Interviewer: A tryptophan flanked by acidic residues marks this site on bacterial thioredoxin. The target sequence is: MSKFGELIDLNIPVLLDFYTEWNEDSKAMNPVLREVAASMGNKVKVIKIDVDKNSQLAEALRVKTLPTLMIYKSGEMKWRQSGEQDAATLVGILKEYV

The starting antibody Fv is: VH: EVQLVQSGAEVKKPGESLKISCKGSGYTFTDSLLGWVRQMPGKGLEWMGDISAGRGRIYYSEKFKVQVTISADKSISTAYLQWSSLKASDTAMYYCARSAGLLEPDSFYWGQGTLVTVSS VL: DIVMTQTPLSLSVTPGQPASISCRSSQSLNELDVILELHWYLQKPGQSPQLLIYEASKRAEGVPDRFSGSGSGTDFTLKISRVEAEDVGVYYCMQTDKRPYTFGQGTKVEIK

Here is the predicted structure of the unmutated complex.
């Protein structure tokens, strides 16, 4: 089983942030993700994925613009959005899958 | 089976150009990041830069940014490191290395190294 | 750049005795990422570096269980529970969290 398959096959929601070190909008997500992690604790997993290390995965998931955020639960994509998001929005969505 | 096979040792004079290669097999070349690592005689390891052939991105560490060119040819799963004008201080062992992406279960793989000797 | 500092830089060990190598990063490596981007390599004389430990604590395939890694944040440790003659070489920690990727200075392990 791939490492990605294991990461998304959890009984809690997994928030993925697809990023690159060179994108300012990607960097802007770091404090947002810290706030989400602090707010939700062990009820969610927050994982950042460097697209330059994971180019085939990014291609397979059709990640075109950065940042791109996804929520998985039990191996299934539940939500996806490209562009910056705020913490309140992400927390609200994640709570639907807790 | 993942393999990275590098081109053979080179003996050059200062001012000459050089292009060394790293051919990958046993994996999807476009999925992984391939980097170049320098080891000067008796010294440690230095990351020079890397290429994501699948995303078309090349990263250079600041130290090497104007000294070398990193490129790849996806059609033959081969990455390159090249100098337009070698200096004696370029004498070193050069490794290519690939990191496994999240679609693979493990492992960071290294080539066997290419010894470059630059002397008058 | 994230600076990786290893201690000690040199280690002379009686066969069968434990050894411990410390690696300290100038910045935290795992703030949000559950994937620790800290790895340990052994470079035996005349060879390419070989992966021992990835993600701070996971043994690479074929690596004996006498090798273990631990740590988080800025402080990481490689332990060899019982040093053998084949463990001679230079050990490097490496971070792949933020470009440029950087290595520690290396720890030379010898048998005395």
């Amino acid at each position: 089983m791939s490492k990605f398959g294991e990461l998304i096959d959890l009984n809690i929601p997994v928030l993925l942030d697809f990023y690159t070190e060179w994108n300012e909008d990607s960097k802007a997500m770091n404090p947002v993700l810290r706030e989400v992690a602090a707010s939700m604790g062990n009820k969610v997993k927050v994982i950042k994925i460097d697209v330059d290390k994971n180019s085939q995965l990014a291609e397979a998931l059709r990640v075109k613009t950065l940042p791109t955020l996804m929520i998985y639960k039990s191996g299934e994509m539940k939500w996806r959005q490209s562009g910056e998001q705020d913490a309140a929005t992400l927390v609200g969505i994640l709570k639907e899958y807790v | 089976e993942v393999q990275l096979v590098q081109s053979g040792a080179e003996v050059k004079k200062p001012g000459e150009s050089l292009k060394i290669s790293c051919k990958g097999s046993g994996y999807t070349f476009t999925d992984s990041l391939l980097g170049w690592v320098r080891q000067m005689p008796g010294k440690g390891l230095e990351w020079m830069g890397d290429i994501s052939a699948g995303r078309g991105r090349i990263y250079y560490s600041e130290k090497f940014k104007v000294q070398v060119t990193i490129s790849a040819d996806k059609s033959i799963s081969t990455a390159y490191l090249q100098w337009s004008s070698l200096k004696a201080s370029d004498t070193a062992m050069y490794y290519c290395a690939r990191s496994a992406g999240l679609l693979e279960p493990d492992s960071f793989y290294w080539g066997q190294g290419t010894l470059v000797t630059v002397s008058s | 750049d994230i600076v990786m500092t290893q201690t000690p830089l040199s280690l002379s060990v009686t066969p069968g005795q434990p050894a411990s190598i410390s690696c300290r990063s100038s910045q935290s490596l795992n703030e949000l990422d559950v994937i620790l981007e800290l790895h340990w390599y052994l470079q035996k004389p005349g060879q390419s570096p070989q992966l021992l430990i990835y993600e701070a604590s996971k043994r690479a395939e074929g690596v004996p269980d006498r090798f273990s890694g631990s740590g988080s944040g800025t402080d990481f440790t490689l332990k060899i529970s019982r040093v053998e003659a084949e463990d001679v070489g230079v050990y490097y920690c490496m971070q792949t969290d933020k470009r440029p990727y950087t290595f520690g200075q290396g720890t030379k392990v010898e048998i005395k």

How do they meet?

Designer: H:Tyr59 rests against that tryptophan, Trp22, while CDR-H3 reaches Phe4 and Leu57, and CDR-L1 lies along Ile47 and Lys48. H: and L: mark the binder's heavy and light chains, unprefixed residues are the target's, and numbering is sequential along each chain. Every structure and effect on binding here is computed rather than measured.

Interviewer: With the start as our reference, is H:Asp31Lys/H:Leu33Glu/L:Thr96Asp going to bind worse?

Designer: No, about equally, by prediction. H:Lys31 gains a salt bridge to Glu59 but loses a hydrogen bond to Gln56's backbone, and H:Glu33 gives up leucine's contact with Asp52. These may cancel, and the reference stays.

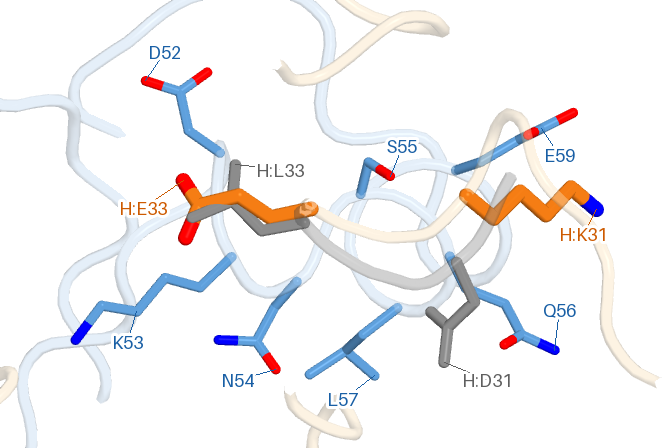
H:Asp31Lys and H:Leu33Glu near Lys53, Gln56 and Glu59, with old side chains gray, new ones orange and target residues blue. In every panel, a dashed line is a polar contact in that particular model; the text counts only contacts that most of the models share.

Interviewer: For H:Asp31Ile/H:Glu104Leu/L:Arg99Tyr, which way does binding move?

Designer: Sharply downward in the prediction. Losing L:Arg99's salt bridges to Glu21 and Asp50 may contribute, but this candidate cannot be placed reliably on the target, so no new contacts explain it.

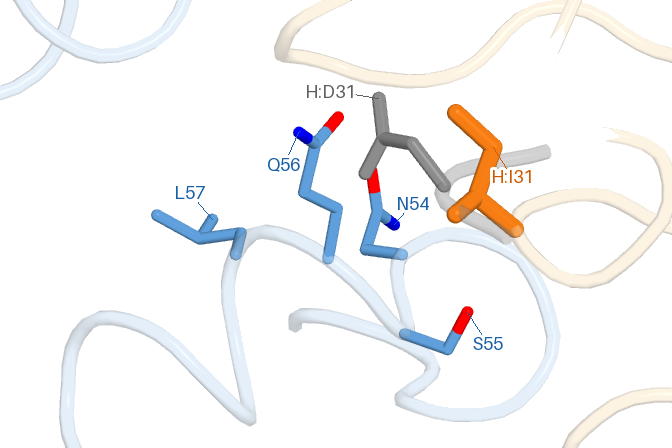
H:Asp31Ile near Ser55 and Gln56.

Interviewer: How does H:Arg55Tyr/H:Gly56Ser/L:Arg99Pro compare with the reference?

Designer: It is predicted to roughly match, and is not kept. Both arginines' salt bridges go, yet H:Tyr55 still covers Val51 and Ser55, and L:Pro99 lies against Glu21 and Trp22. Packing may compensate for the lost charges.

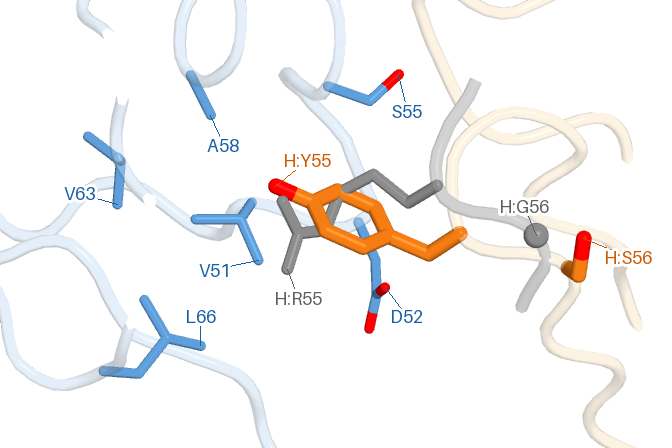
H:Arg55Tyr and H:Gly56Ser near Val51, Asp52 and Ser55.

Interviewer: Is L:Asp33Asn going to bind worse?

Designer: No, it is predicted to bind better, and becomes the reference. In CDR-L1, the aspartate makes no lasting contact, whereas asparagine meets Ile47 and hydrogen-bonds to Lys48's backbone. A neutral amide probably suits this strand because it can donate hydrogen bonds and is easier to bury.

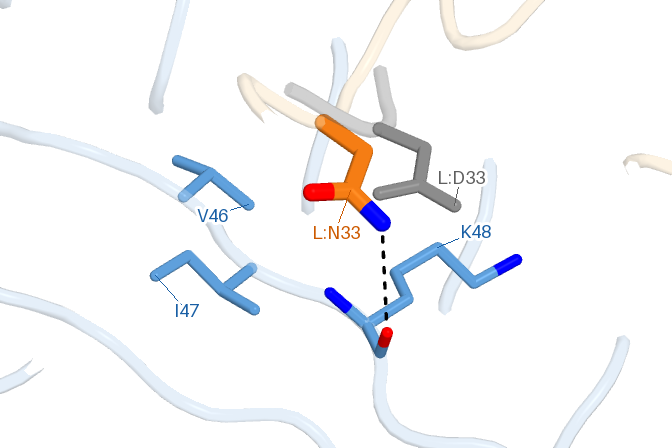
L:Asp33Asn beside Val46, Ile47 and Lys48.

Interviewer: Which direction does binding take with H:Leu103Ser/L:Asn33Leu?

Designer: Downward, as modelled. L:Leu33 touches Ile47 and Lys48 but lacks the hydrogen bond, while the small H:Ser103 only grazes Gln56 and Leu57, where leucine sits snugly. Either loss could be responsible.

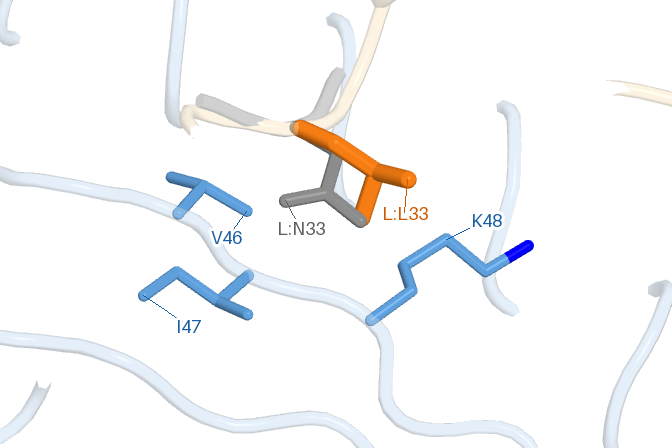
L:Asn33Leu beside Ile47 and Lys48.

Interviewer: How does H:Arg55Thr/L:Arg99Trp fare against the reference?

Designer: It is expected to underperform. H:Thr55 trades packing and a salt bridge for a hydrogen bond to Asp52. L:Trp99 keeps contact with Trp22 but cannot pair with Glu21 or Asp50, probably leaving this acidic patch poorly complemented.

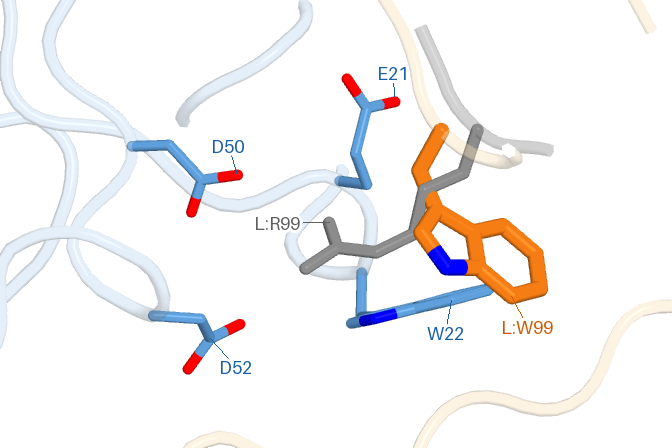
L:Arg99Trp near Glu21, Trp22 and Asp50.

Interviewer: Will L:Glu31Trp/L:Lys98Thr bind worse?

Designer: Yes, by prediction. L:Trp31 spreads over Asn30, Arg34 and Lys48 but forfeits the salt bridge to Arg34, and its neighbours lose contacts, suggesting that bulk disturbs the loop. L:Thr98 gives up only a faint touch on Glu21.

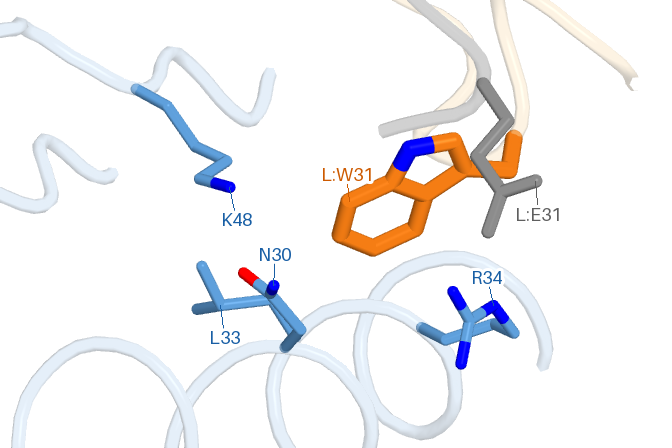
L:Glu31Trp near Asn30, Arg34 and Lys48.

Interviewer: For H:Ser52Tyr/L:Asn33Gly, what is the direction of any change?

Designer: Downward: predicted binding deteriorates. H:Tyr52 reaches Ser55, but serine's hydrogen bond to Asp52's backbone disappears, as does H:Arg55's salt bridge. L:Gly33 also loses the bond to Lys48, so the blame cannot be assigned to one replacement.

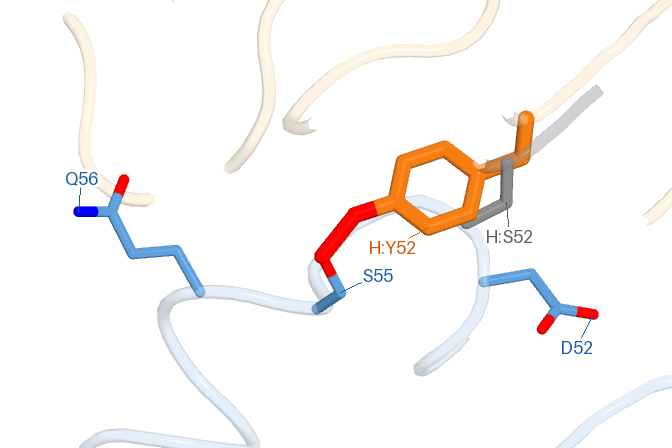
H:Ser52Tyr near Asp52 and Ser55.

Interviewer: How does H:Leu102Thr compare?

Designer: It is predicted to underperform. This CDR-H3 leucine nestles among Lys3, Phe4, Leu7, Ile49, Asn54 and Leu57. Threonine hydrogen-bonds to Lys3 and Asn54 but loses that packing, and seems too short and polar for a largely hydrophobic pocket.

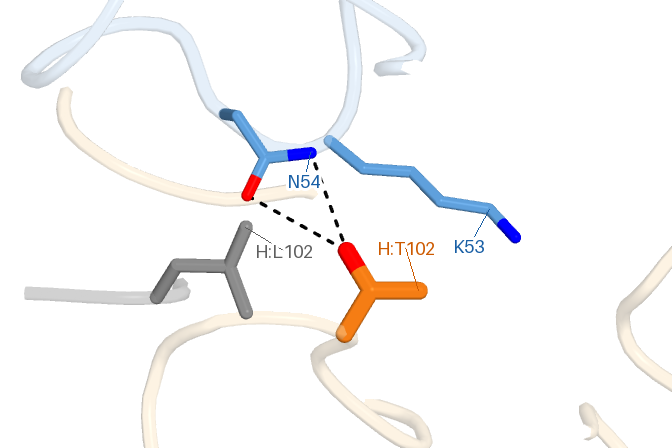
H:Leu102Thr near Lys53 and Asn54, with the old binder overlaid on the new pose.

Interviewer: Is H:Leu102Trp/L:Asn33Trp going to bind worse?

Designer: Yes, worse as modelled. H:Trp102 preserves the backbone hydrogen bonds and reaches Ile47, but no longer packs against Phe4 or Leu57. L:Trp33 loses hold of the strand. Both rings may be too large.

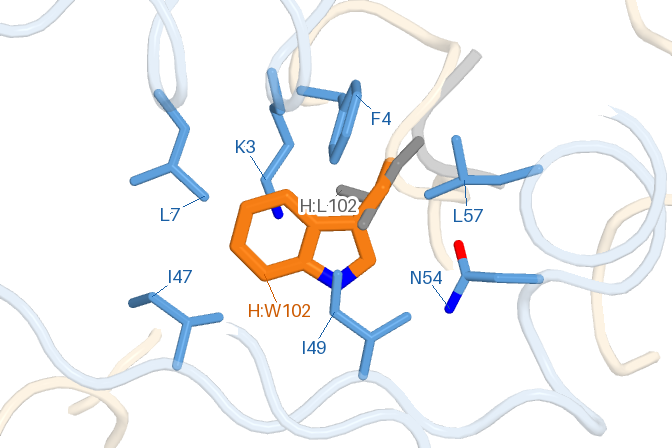
H:Leu102Trp among Phe4, Leu7, Ile47, Ile49 and Leu57.

Interviewer: Which way does binding move with H:Arg55Tyr/L:Leu32Ile?

Designer: Upward in the prediction, making this the reference. H:Tyr55 lies across Val51, Asp52 and Ser55, while L:Arg99 takes over the salt bridge to Asp52. L:Ile32 keeps leucine's partners. The tyrosine also appears in an earlier neutral candidate, so its effect may depend on context, or the isoleucine may matter.

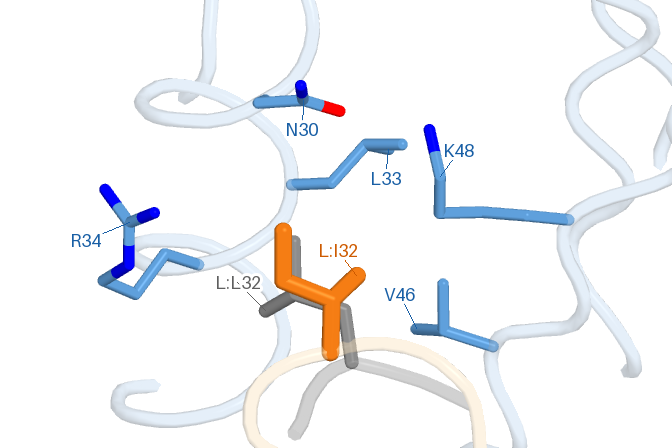
L:Leu32Ile near Asn30, Leu33, Arg34 and Lys48.

Interviewer: How does H:Phe108Tyr/L:Glu31Asp/L:Thr96Asp measure up?

Designer: It is expected to outperform the reference, and replaces it. L:Asp96 adds a salt bridge to Lys53, L:Asp31 retains the one to Arg34 with less packing, and H:Tyr108 makes no lasting contact. The new charge pair may help, although L:Asp96 does not form it in the first candidate.

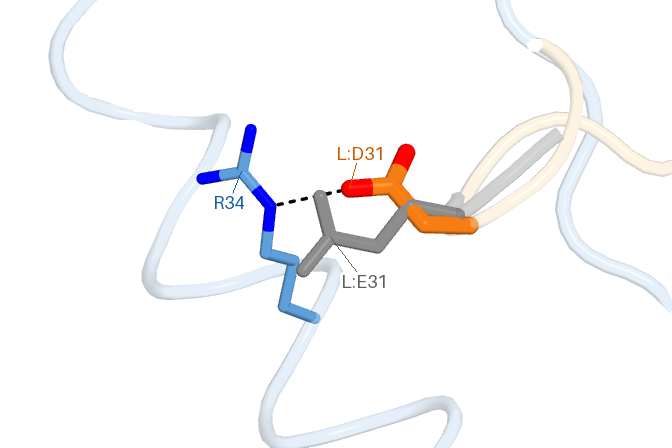
L:Glu31Asp beside Arg34.

Interviewer: Will H:Thr28Arg bind worse?

Designer: No, predicted binding is about equal, so the reference stays. Arginine bridges to Glu59 where threonine now has no stable contact. The pairing may barely repay the cost of shedding water.

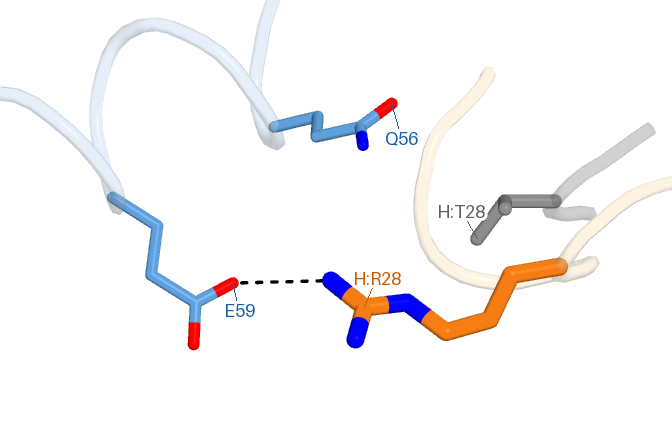
H:Thr28Arg near Gln56 and Glu59.

Interviewer: For H:Arg57Lys/H:Leu102Glu, which direction does binding take?

Designer: Steeply downward, as computed. H:Glu102 loses leucine's packing, presumably because a charge is unwelcome in that pocket. H:Lys57 still touches Trp22 but loses Thr20 and the salt bridge to Asp52, which may add to the cost.

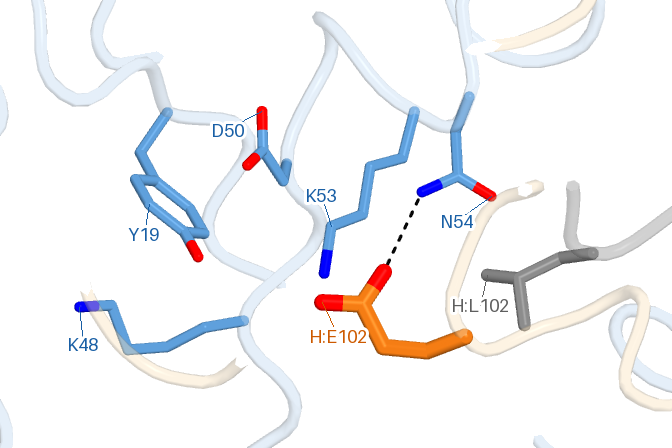
H:Leu102Glu near Lys48, Lys53 and Asn54, with the old binder overlaid on the new pose.

Interviewer: How does H:Ala100Gly/L:Val34Thr compare with the reference?

Designer: It is predicted to roughly match, and is not adopted. L:Thr34 exchanges packing against Ile47 for another hydrogen bond to Val46's backbone. H:Gly100 loses a marginal touch on Lys3, and L:Glu37's salt bridge to Lys53 goes. The trades appear to balance.

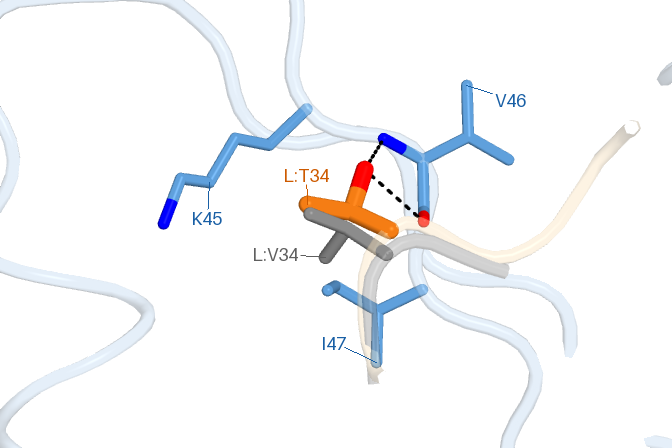
L:Val34Thr beside Lys45, Val46 and Ile47.

Interviewer: Which design comes out best?

Designer: The one carrying H:Arg55Tyr/H:Phe108Tyr/L:Glu31Asp/L:Leu32Ile/L:Asp33Asn/L:Thr96Asp, predicted to bind far better than the start, with a confidently modelled interface: VH: EVQLVQSGAEVKKPGESLKISCKGSGYTFTDSLLGWVRQMPGKGLEWMGDISAGYGRIYYSEKFKVQVTISADKSISTAYLQWSSLKASDTAMYYCARSAGLLEPDSYYWGQGTLVTVSS VL: DIVMTQTPLSLSVTPGQPASISCRSSQSLNDINVILELHWYLQKPGQSPQLLIYEASKRAEGVPDRFSGSGSGTDFTLKISRVEAEDVGVYYCMQDDKRPYTFGQGTKVEIK

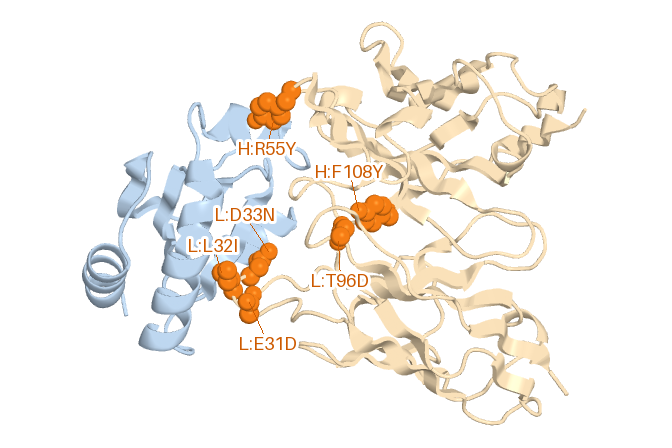
The final complex, with the target pale blue, the binder pale orange and side chains differing from the start as orange spheres.

Interviewer: What does this target want from a binder?

Designer: The predictions favor a medium-sized hydrophobic side chain, H:Leu102, in the pocket around Phe4, Leu7, Ile49 and Leu57, and a neutral amide, L:Asn33, beside Lys48's backbone. Single replacements support both. H:Leu103, H:Tyr55 and L:Ile32 supply further packing, though their evidence comes from combined changes.

Around these, the favored design matches charges: L:Asp31 with Arg34, L:Glu37 and L:Asp96 with Lys53, H:Arg57 with Asp52, and L:Arg99 with Glu21 and Asp50, although proline is tolerated at that last binder position in one combination. Reaching for Glu59 brings no clear computed gain. The predictions argue against polar or charged substitutes for H:Leu102 and, less certainly, against bulky aromatics in place of H:Ser52, H:Leu102, L:Asp31, L:Asn33 or L:Arg99.